Designing a nanobody against a Paeniglutamicibacter gangotriensis response regulator

Target, a two-component response regulator (possibly one domain of it): MDRPCAVDVRAPRVAREATAQLSVRETDVLILLGAGFSNAQIGSRVHLTEDTVKGHVSAILLKLGAGNQVQAAVVAHQAGLVPPGS

Starting nanobody: DVQLVESGGGLVQAGGSLRLSCAASGFTYRSPMEYWGRQAPGKGREWVSGIIIIADLPAYASSVKGRFTISRDNAKNTLYLQMNNLKPEDTALYYCVKQVLVPLSGSGGTARYDYWGQGTQVTVSS

The two are predicted to dock like this:
Amino acid sequence: MDRPCAVDVRAPRVAREATAQLSVRETDVLILLGAGFSNAQIGSRVHLTEDTVKGHVSAILLKLGAGNQVQAAVVAHQAGLVPPGS
Amino acid sequence: DVQLVESGGGLVQAGGSLRLSCAASGFTYRSPMEYWGRQAPGKGREWVSGIIIIADLPAYASSVKGRFTISRDNAKNTLYLQMNNLKPEDTALYYCVKQVLVPLSGSGGTARYDYWGQGTQVTVSS
């Protein structure tokens, strides 16, 4: 069976490699951030305080080399962590 | 072992409905996202609909929005695609994909794996 994103393995390889540095929890946070959720909404979904979420977001930005949450969201989409039609 | 089994495909007249199922078994790590794709004969693969499970957030390709509904039964670990008002252009092999995140103990990072079902054929006659 052909994979729907054979290009995902070939798609922005740099983005996939960068996101592999994230923990599972940081990956969950990045996915929600890429889906447009606020820090408070993310905390609600993953049972963390907003302050803890801000800490995760800061770590994500550092690991991805992203200057802000919008850039991190772009990386999430490029890495195939967030569906294109979201 | 892990397994994804699609069902519910078939032949249907234009305007009709079908409900696809994708039953998952054997998975120990949770999946943040699952989705349906399709491939028509001689065409490339098309992403159809996905759900960000941790957000309970469905998403749809523009070509199917308003006609298709994705849903999930967590108790049965089964993903569904309700397809209404089917058109001949919806004819394709429909397959489900489950993304799985596995923590890497040594580095603190995460491995990501995609698992694919065999697919189920949907044929819409005009």
């Amino acid at each position: 069976m052909d994979r729907p994103c054979a290009v995902d393995v070939r798609a922005p390889r740099v983005a996939r490699e960068a996101t592999a540095q994230l923990s599972v929890r940081e990956t969950d946070v990045l996915i929600l951030l890429g889906a447009g959720f606020s820090n408070a909404q993310i905390g609600s979904r993953v049972h963390l305080t907003e302050d803890t979420v801000k800490g995760h977001v800061s770590a994500i930005l550092l690991k991805l080399g992203a200057g802000n949450q919008v850039q991190a969201a772009v990386v999430a989409h490029q890495a195939g962590l967030v569906p294109p039609g979201s | 072992d892990v397994q994804l089994v699609e069902s519910g495909g078939g032949l249907v007249q234009a305007g009709g409905s079908l409900r696809l199922s994708c039953a998952a078994s054997g998975f120990t790590y949770r999946s943040p996202m699952e989705y349906w794709g399709r491939q028509a004969p001689g065409k490339g693969r098309e992403w159809v609909s996905g759900i960000i499970i941790i957000a309970d957030l469905p998403a749809y390709a523009s070509s199917v929005k308003g006609r298709f509904t994705i849903s999930r039964d967590n108790a049965k670990n089964t993903l569904y695609l309700q397809m209404n008002n089917l058109k001949p252009e919806d004819t394709a092999l429909y397959y489900c994909v489950k993304q799985v995140l596995v923590p890497l103990s040594g580095s603190g990072g995460t491995a990501r794996y995609d698992y694919w079902g065999q697919g189920t054929q949907v044929t819409v006659s005009s």

The site spans target helices carrying R16, A20, V24, D28, I31 and L32, the short loop at L22 and S23, and a largely nonpolar stretch from L81 to P84. Numbering runs sequentially along each chain, with no antibody scheme. All structures are predicted, and the verdicts on binding are computed from them rather than measured. Each design is built on and compared with the reference, the best design so far, and only improvements are carried forward.

What does A59->L do in the binder's CDR2? Predicted binding stays about the same. Alanine already rests against target P83, and leucine keeps that contact while reaching target S86. The added touch at the very end of the target chain seems to be worth little.

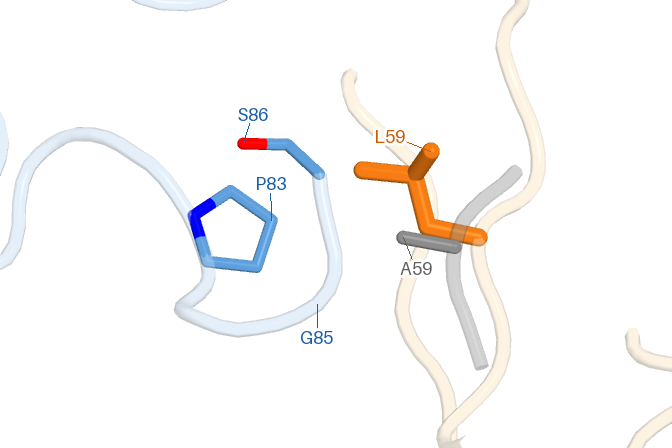
A59->L beside target P83, G85 and S86, with the old side chain gray, the new one orange and target residues blue. Each close-up shows one of several predicted models, with close polar atoms joined by dashes; the discussion ignores those that don't recur across predictions.

How does the CDR2 mutation I54->W fare? It is predicted to bind much worse. Isoleucine fits against target D28, I31 and L32, whereas tryptophan keeps only D28. Binder I52 picks up target I31, but apparently cannot make up for it. The broad ring probably fits this helix face less well than a compact, branched side chain.

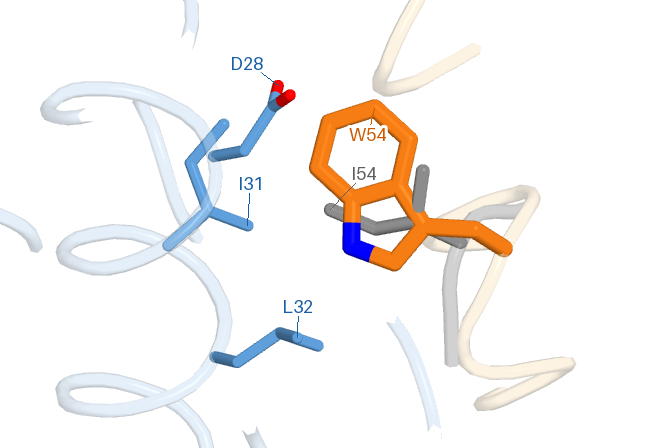
I54->W beside target D28, I31 and L32.

What happens when Q99->M and R112->I are combined in CDR3? The design is predicted to bind better and becomes the reference. Glutamine only grazes target G80, while methionine lies against target L81. Isoleucine gives up arginine's hydrogen bond to the target A79 backbone, but keeps contact with L81 and settles against target R16, where two positive charges previously sat close together. The binder shifts, and its M33 loses target P83. Reduced repulsion and added nonpolar contact may both help, though neither mutation is tested alone.

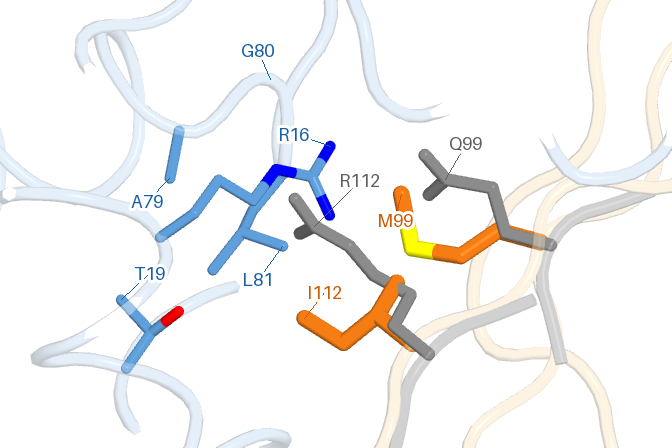
Q99->M and R112->I near target R16, A79, G80 and L81.

And if binder position 112 changes again, with I112->Q? This is expected to reduce affinity. Glutamine still touches target R16 and restores the hydrogen bond to the A79 backbone, but loses target L81, while binder T110 slips off target V24. Nonpolar contact appears to be worth more here than that hydrogen bond.

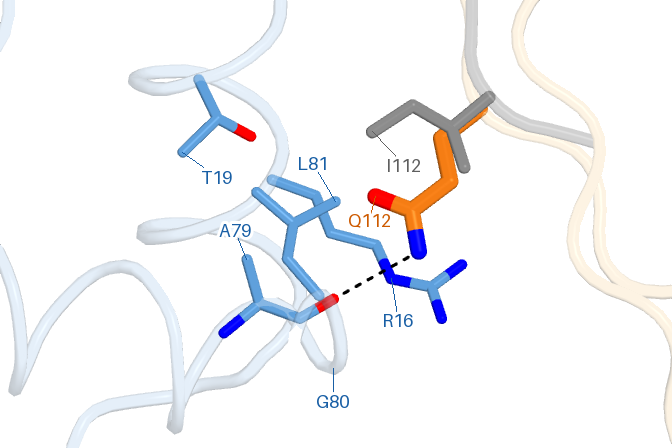
I112->Q near target R16, A79 and L81.

Do L101->P and L104->V in CDR3 make a difference? Predicted binding is essentially unchanged. Proline gives up leucine's contact with target T27, valine loses a glancing touch on target A20, and binder T110 comes off target V24. These contacts seem individually minor, and the reference keeps both leucines.

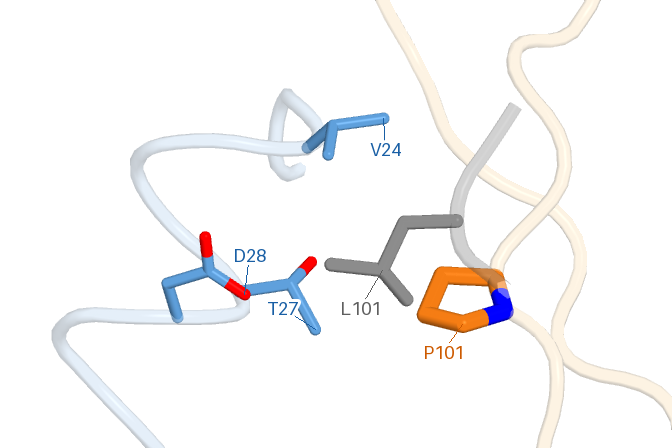
L101->P near target V24, T27 and D28.

What comes of pairing G108->K with I112->Y in CDR3? The pair is predicted to bind worse. Where glycine only skims the target, lysine forms a backbone hydrogen bond with target S23. Tyrosine keeps isoleucine's partners and adds target T19, A20 and T27, hydrogen bonding to both threonines. The binder also shifts, and its T110 loses target V24. The contacts do not readily explain the result, which shows that gaining more of them need not improve a design.

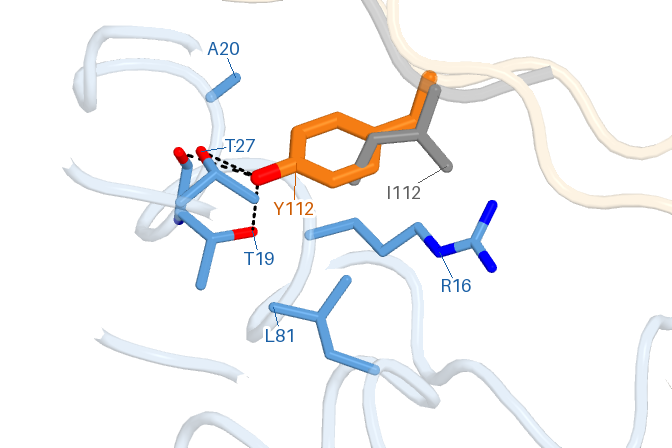
I112->Y among target R16, T19, A20, T27 and L81.

How does CDR3 respond to T110->G? Affinity is expected to fall. Threonine pairs its backbone with target A20 and L22, makes further hydrogen bonds to the target backbone from L22 to V24, and touches V24. Glycine retains only the backbone pairing with L22, although binder M33 gains target V82. Threonine's small hydroxyl-bearing side chain probably helps pin the two loops together.

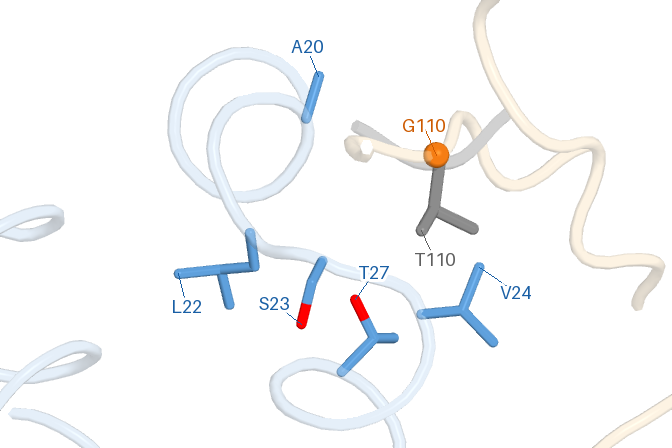
T110->G beside target A20, L22, S23 and V24.

What about P32->I in CDR1? It is expected to enhance affinity, and it joins M99 and I112 in the reference. Proline and isoleucine both sit against target I31, so the visible changes lie elsewhere. Binder M33 gains target V82 and P83, and binder T110 gains contact with target S23 while losing a hydrogen bond to the V24 backbone. Replacing the rigid proline may let CDR1 seat its neighboring methionine better.

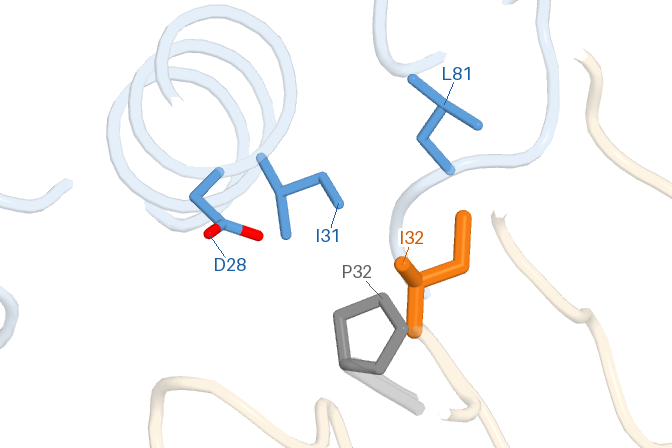
P32->I near target D28, I31 and L81.

Where do R30->D in CDR1 and T110->V in CDR3 lead? The design is predicted to bind much worse. Arginine's salt bridge with target D28 disappears, and aspartate, which shares D28's charge, finds no lasting partner. Valine resembles threonine in shape and still touches target S23 and V24, but it has no hydroxyl, and the hydrogen bonds to target L22 are lost. The binder shifts, and either mutation could contribute.

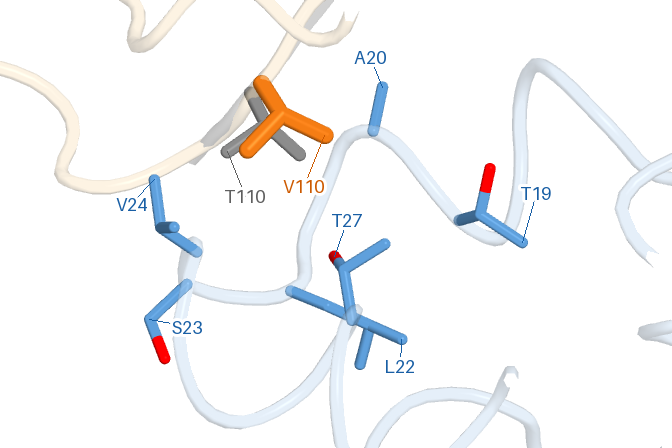
T110->V beside target A20, L22, S23 and V24.

What if R30->D comes with I32->Y instead? A large drop in affinity is again expected. The salt bridge to target D28 is gone, while tyrosine keeps target I31 and adds contact with L81 and a hydrogen bond to its backbone. As the binder moves, its M99 loses target L81 and its L101 loses target V24. The shared charge reversal is the likely culprit, though tyrosine's own effect is unknown.

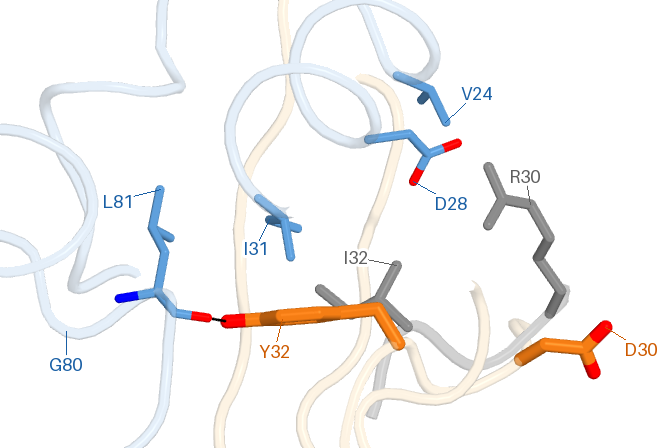
R30->D and I32->Y near target D28, I31 and L81.

How do R30->Y and I112->Q perform together? They are predicted to make binding much worse. Tyrosine touches target V24 and D28, replacing the salt bridge with a hydrogen bond. Glutamine stays against target R16 as isoleucine does, but binder M99 and L101 lose target L81 and V24, respectively. I112->Q alone already hurts an earlier reference, and the larger fall here suggests that a neutral hydrogen bond is a poor substitute for the charge pair.

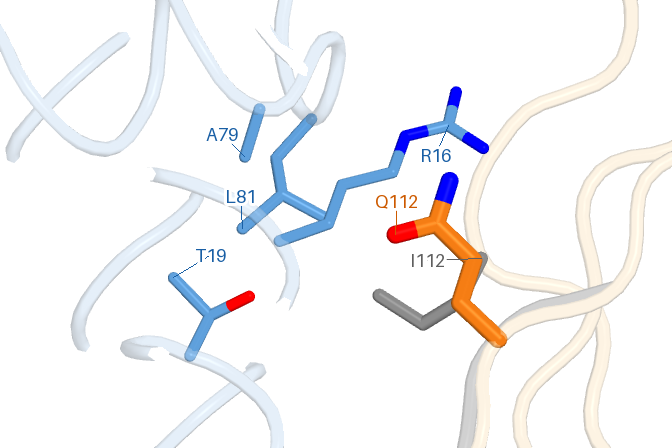
I112->Q near target R16, T19, A79 and L81.

What is the effect of G109->W with I112->F in CDR3? The mutations are expected to reduce affinity sharply. Tryptophan leans on target A20 and Q21, which glycine only brushes, and phenylalanine touches target L81 as well as R16. However, the binder shifts, and its T110 loses backbone pairing with target L22 and contact with S23 and V24. One or both rings may push the loop out of place.

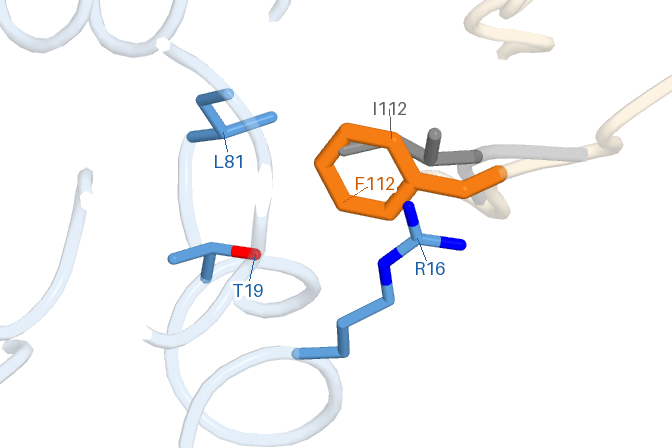
I112->F near target R16, T19 and L81.

How does T110->W compare with the reference? It is predicted to bind worse. Tryptophan keeps the backbone pairing with target A20 and contact with V24, but loses the hydrogen bonds to L22 and the touch on S23. Binder P103 also leaves target V24, and gains by binder I112 at target R16 and L81 do not appear to compensate. Like glycine and valine, tryptophan fails to reproduce threonine's hydrogen bonding.

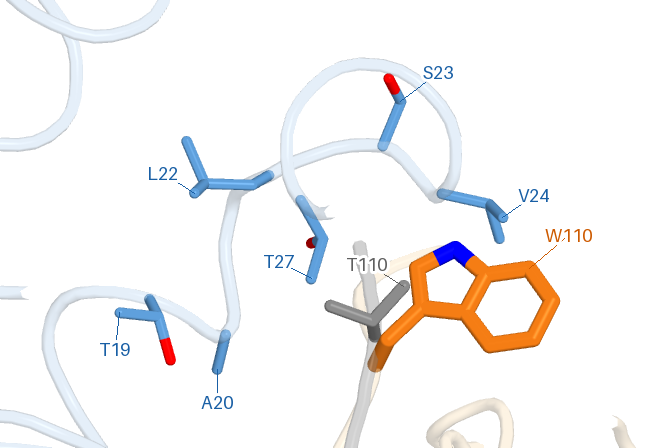
T110->W beside target A20, L22, S23 and V24.

What follows from P103->R and G106->Y in CDR3? Expected affinity holds about level. Arginine touches target V24 just as proline does, and neither glycine nor tyrosine at binder position 106 makes lasting contact. This part of the loop seems to have room for larger side chains without profiting from them.

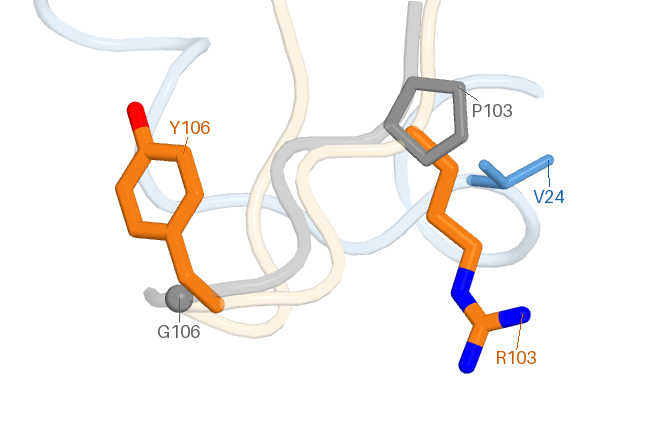
P103->R and G106->Y with target V24.

What does R30->S do by itself? The design is predicted to bind much worse. Short, neutral serine makes no stable contact in place of the salt bridge to target D28, and the binder shifts. This isolates position 30 and suggests that losing arginine is costly even without introducing a negative charge.

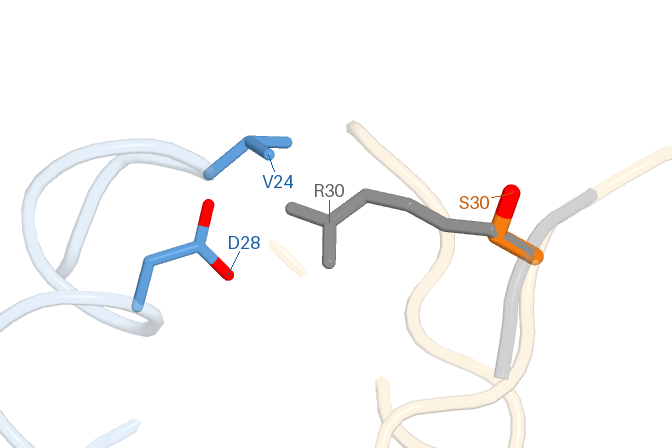
R30->S near target V24 and D28.

How does A55->E play out in CDR2? It is expected to reduce affinity greatly. Alanine nestles against target F37, and its backbone hydrogen bonds to target R45. With glutamate, both interactions vanish and the binder repositions. Although an acid might seem a good match for the nearby arginine, this spot is probably too tight or too nonpolar for it.

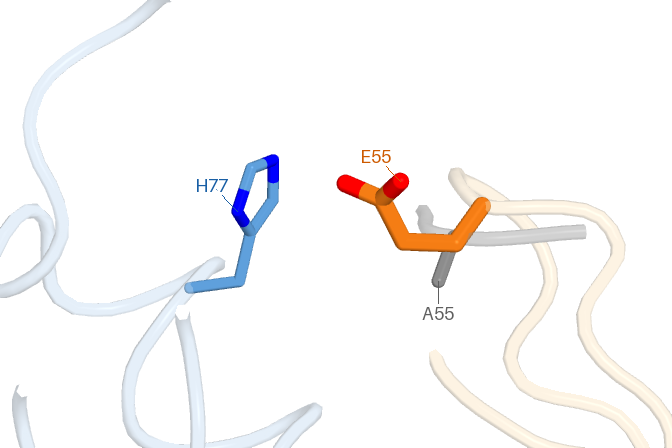
A55->E with target H77, showing the old binder laid onto the new pose.

What happens with I52->D in CDR2 and G109->A in CDR3? Predicted binding is much worse. In the reference, isoleucine rests on target P83 and glycine skims target A20 to L22. The new design cannot be placed reliably on the target, so its contacts offer no explanation. A charge at a nonpolar contact is a plausible cause, but the alanine may also matter.

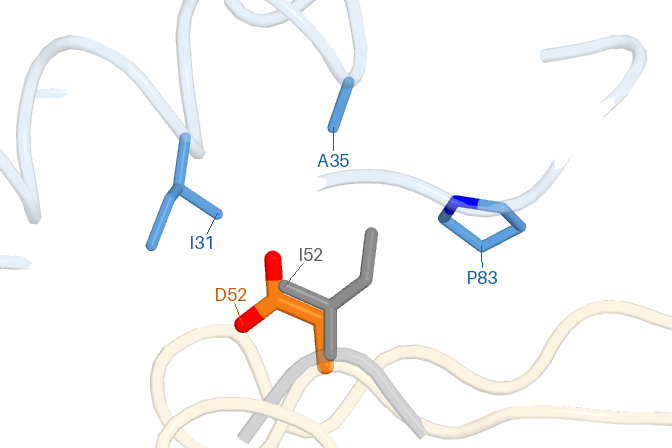
I52->D near target I31, A35 and P83, with the variant laid onto the earlier design's pose.

What does P103->D change in CDR3? The design is predicted to bind about as well as the reference. Aspartate keeps proline's contact with target V24. Since arginine is tolerated too, this binder position appears largely indifferent to charge.

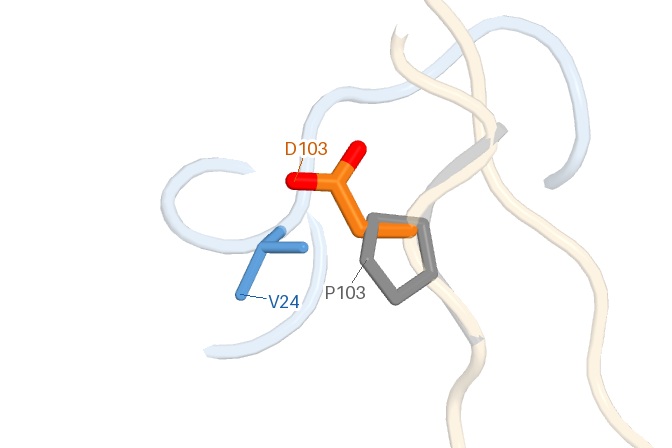
P103->D beside target V24.

Which design comes out best overall? It carries P32->I, Q99->M and R112->I, and is predicted to bind much better than the starting nanobody, with a confidently modelled interface.

Its sequence is: DVQLVESGGGLVQAGGSLRLSCAASGFTYRSIMEYWGRQAPGKGREWVSGIIIIADLPAYASSVKGRFTISRDNAKNTLYLQMNNLKPEDTALYYCVKMVLVPLSGSGGTAIYDYWGQGTQVTVSS

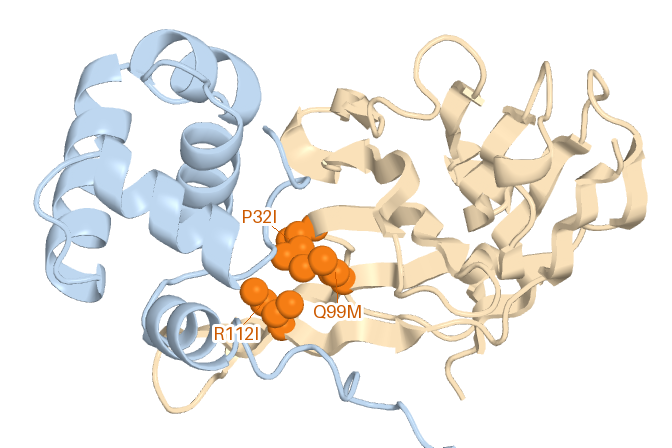
The whole final complex, with the target pale blue, the binder pale orange and the side chains that differ from the start as orange spheres.

So what does this target want from a binder? The predictions favor two polar anchors: arginine at binder position 30 to pair with target D28, and threonine at 110 to hydrogen bond with the target backbone around L22. Around them they favor moderately sized nonpolar side chains, with binder I32 and I54 on the helix face around target I31, binder M99 on target L81, and binder I112 beside target R16. A small alanine at 55 suits target F37, and position 52 is probably best kept nonpolar against target P83.

The predictions disfavor replacing either anchor, placing tryptophan at 54, glutamate at 55 or glutamine at 112. Aspartate at 52, arginine at 112 and aromatic rings at 109 or 112 also look unfavorable, though that evidence comes only from paired mutations. Binder positions 59, 101, 103, 104 and 106 tolerate the changes tried, with no predicted gain in affinity.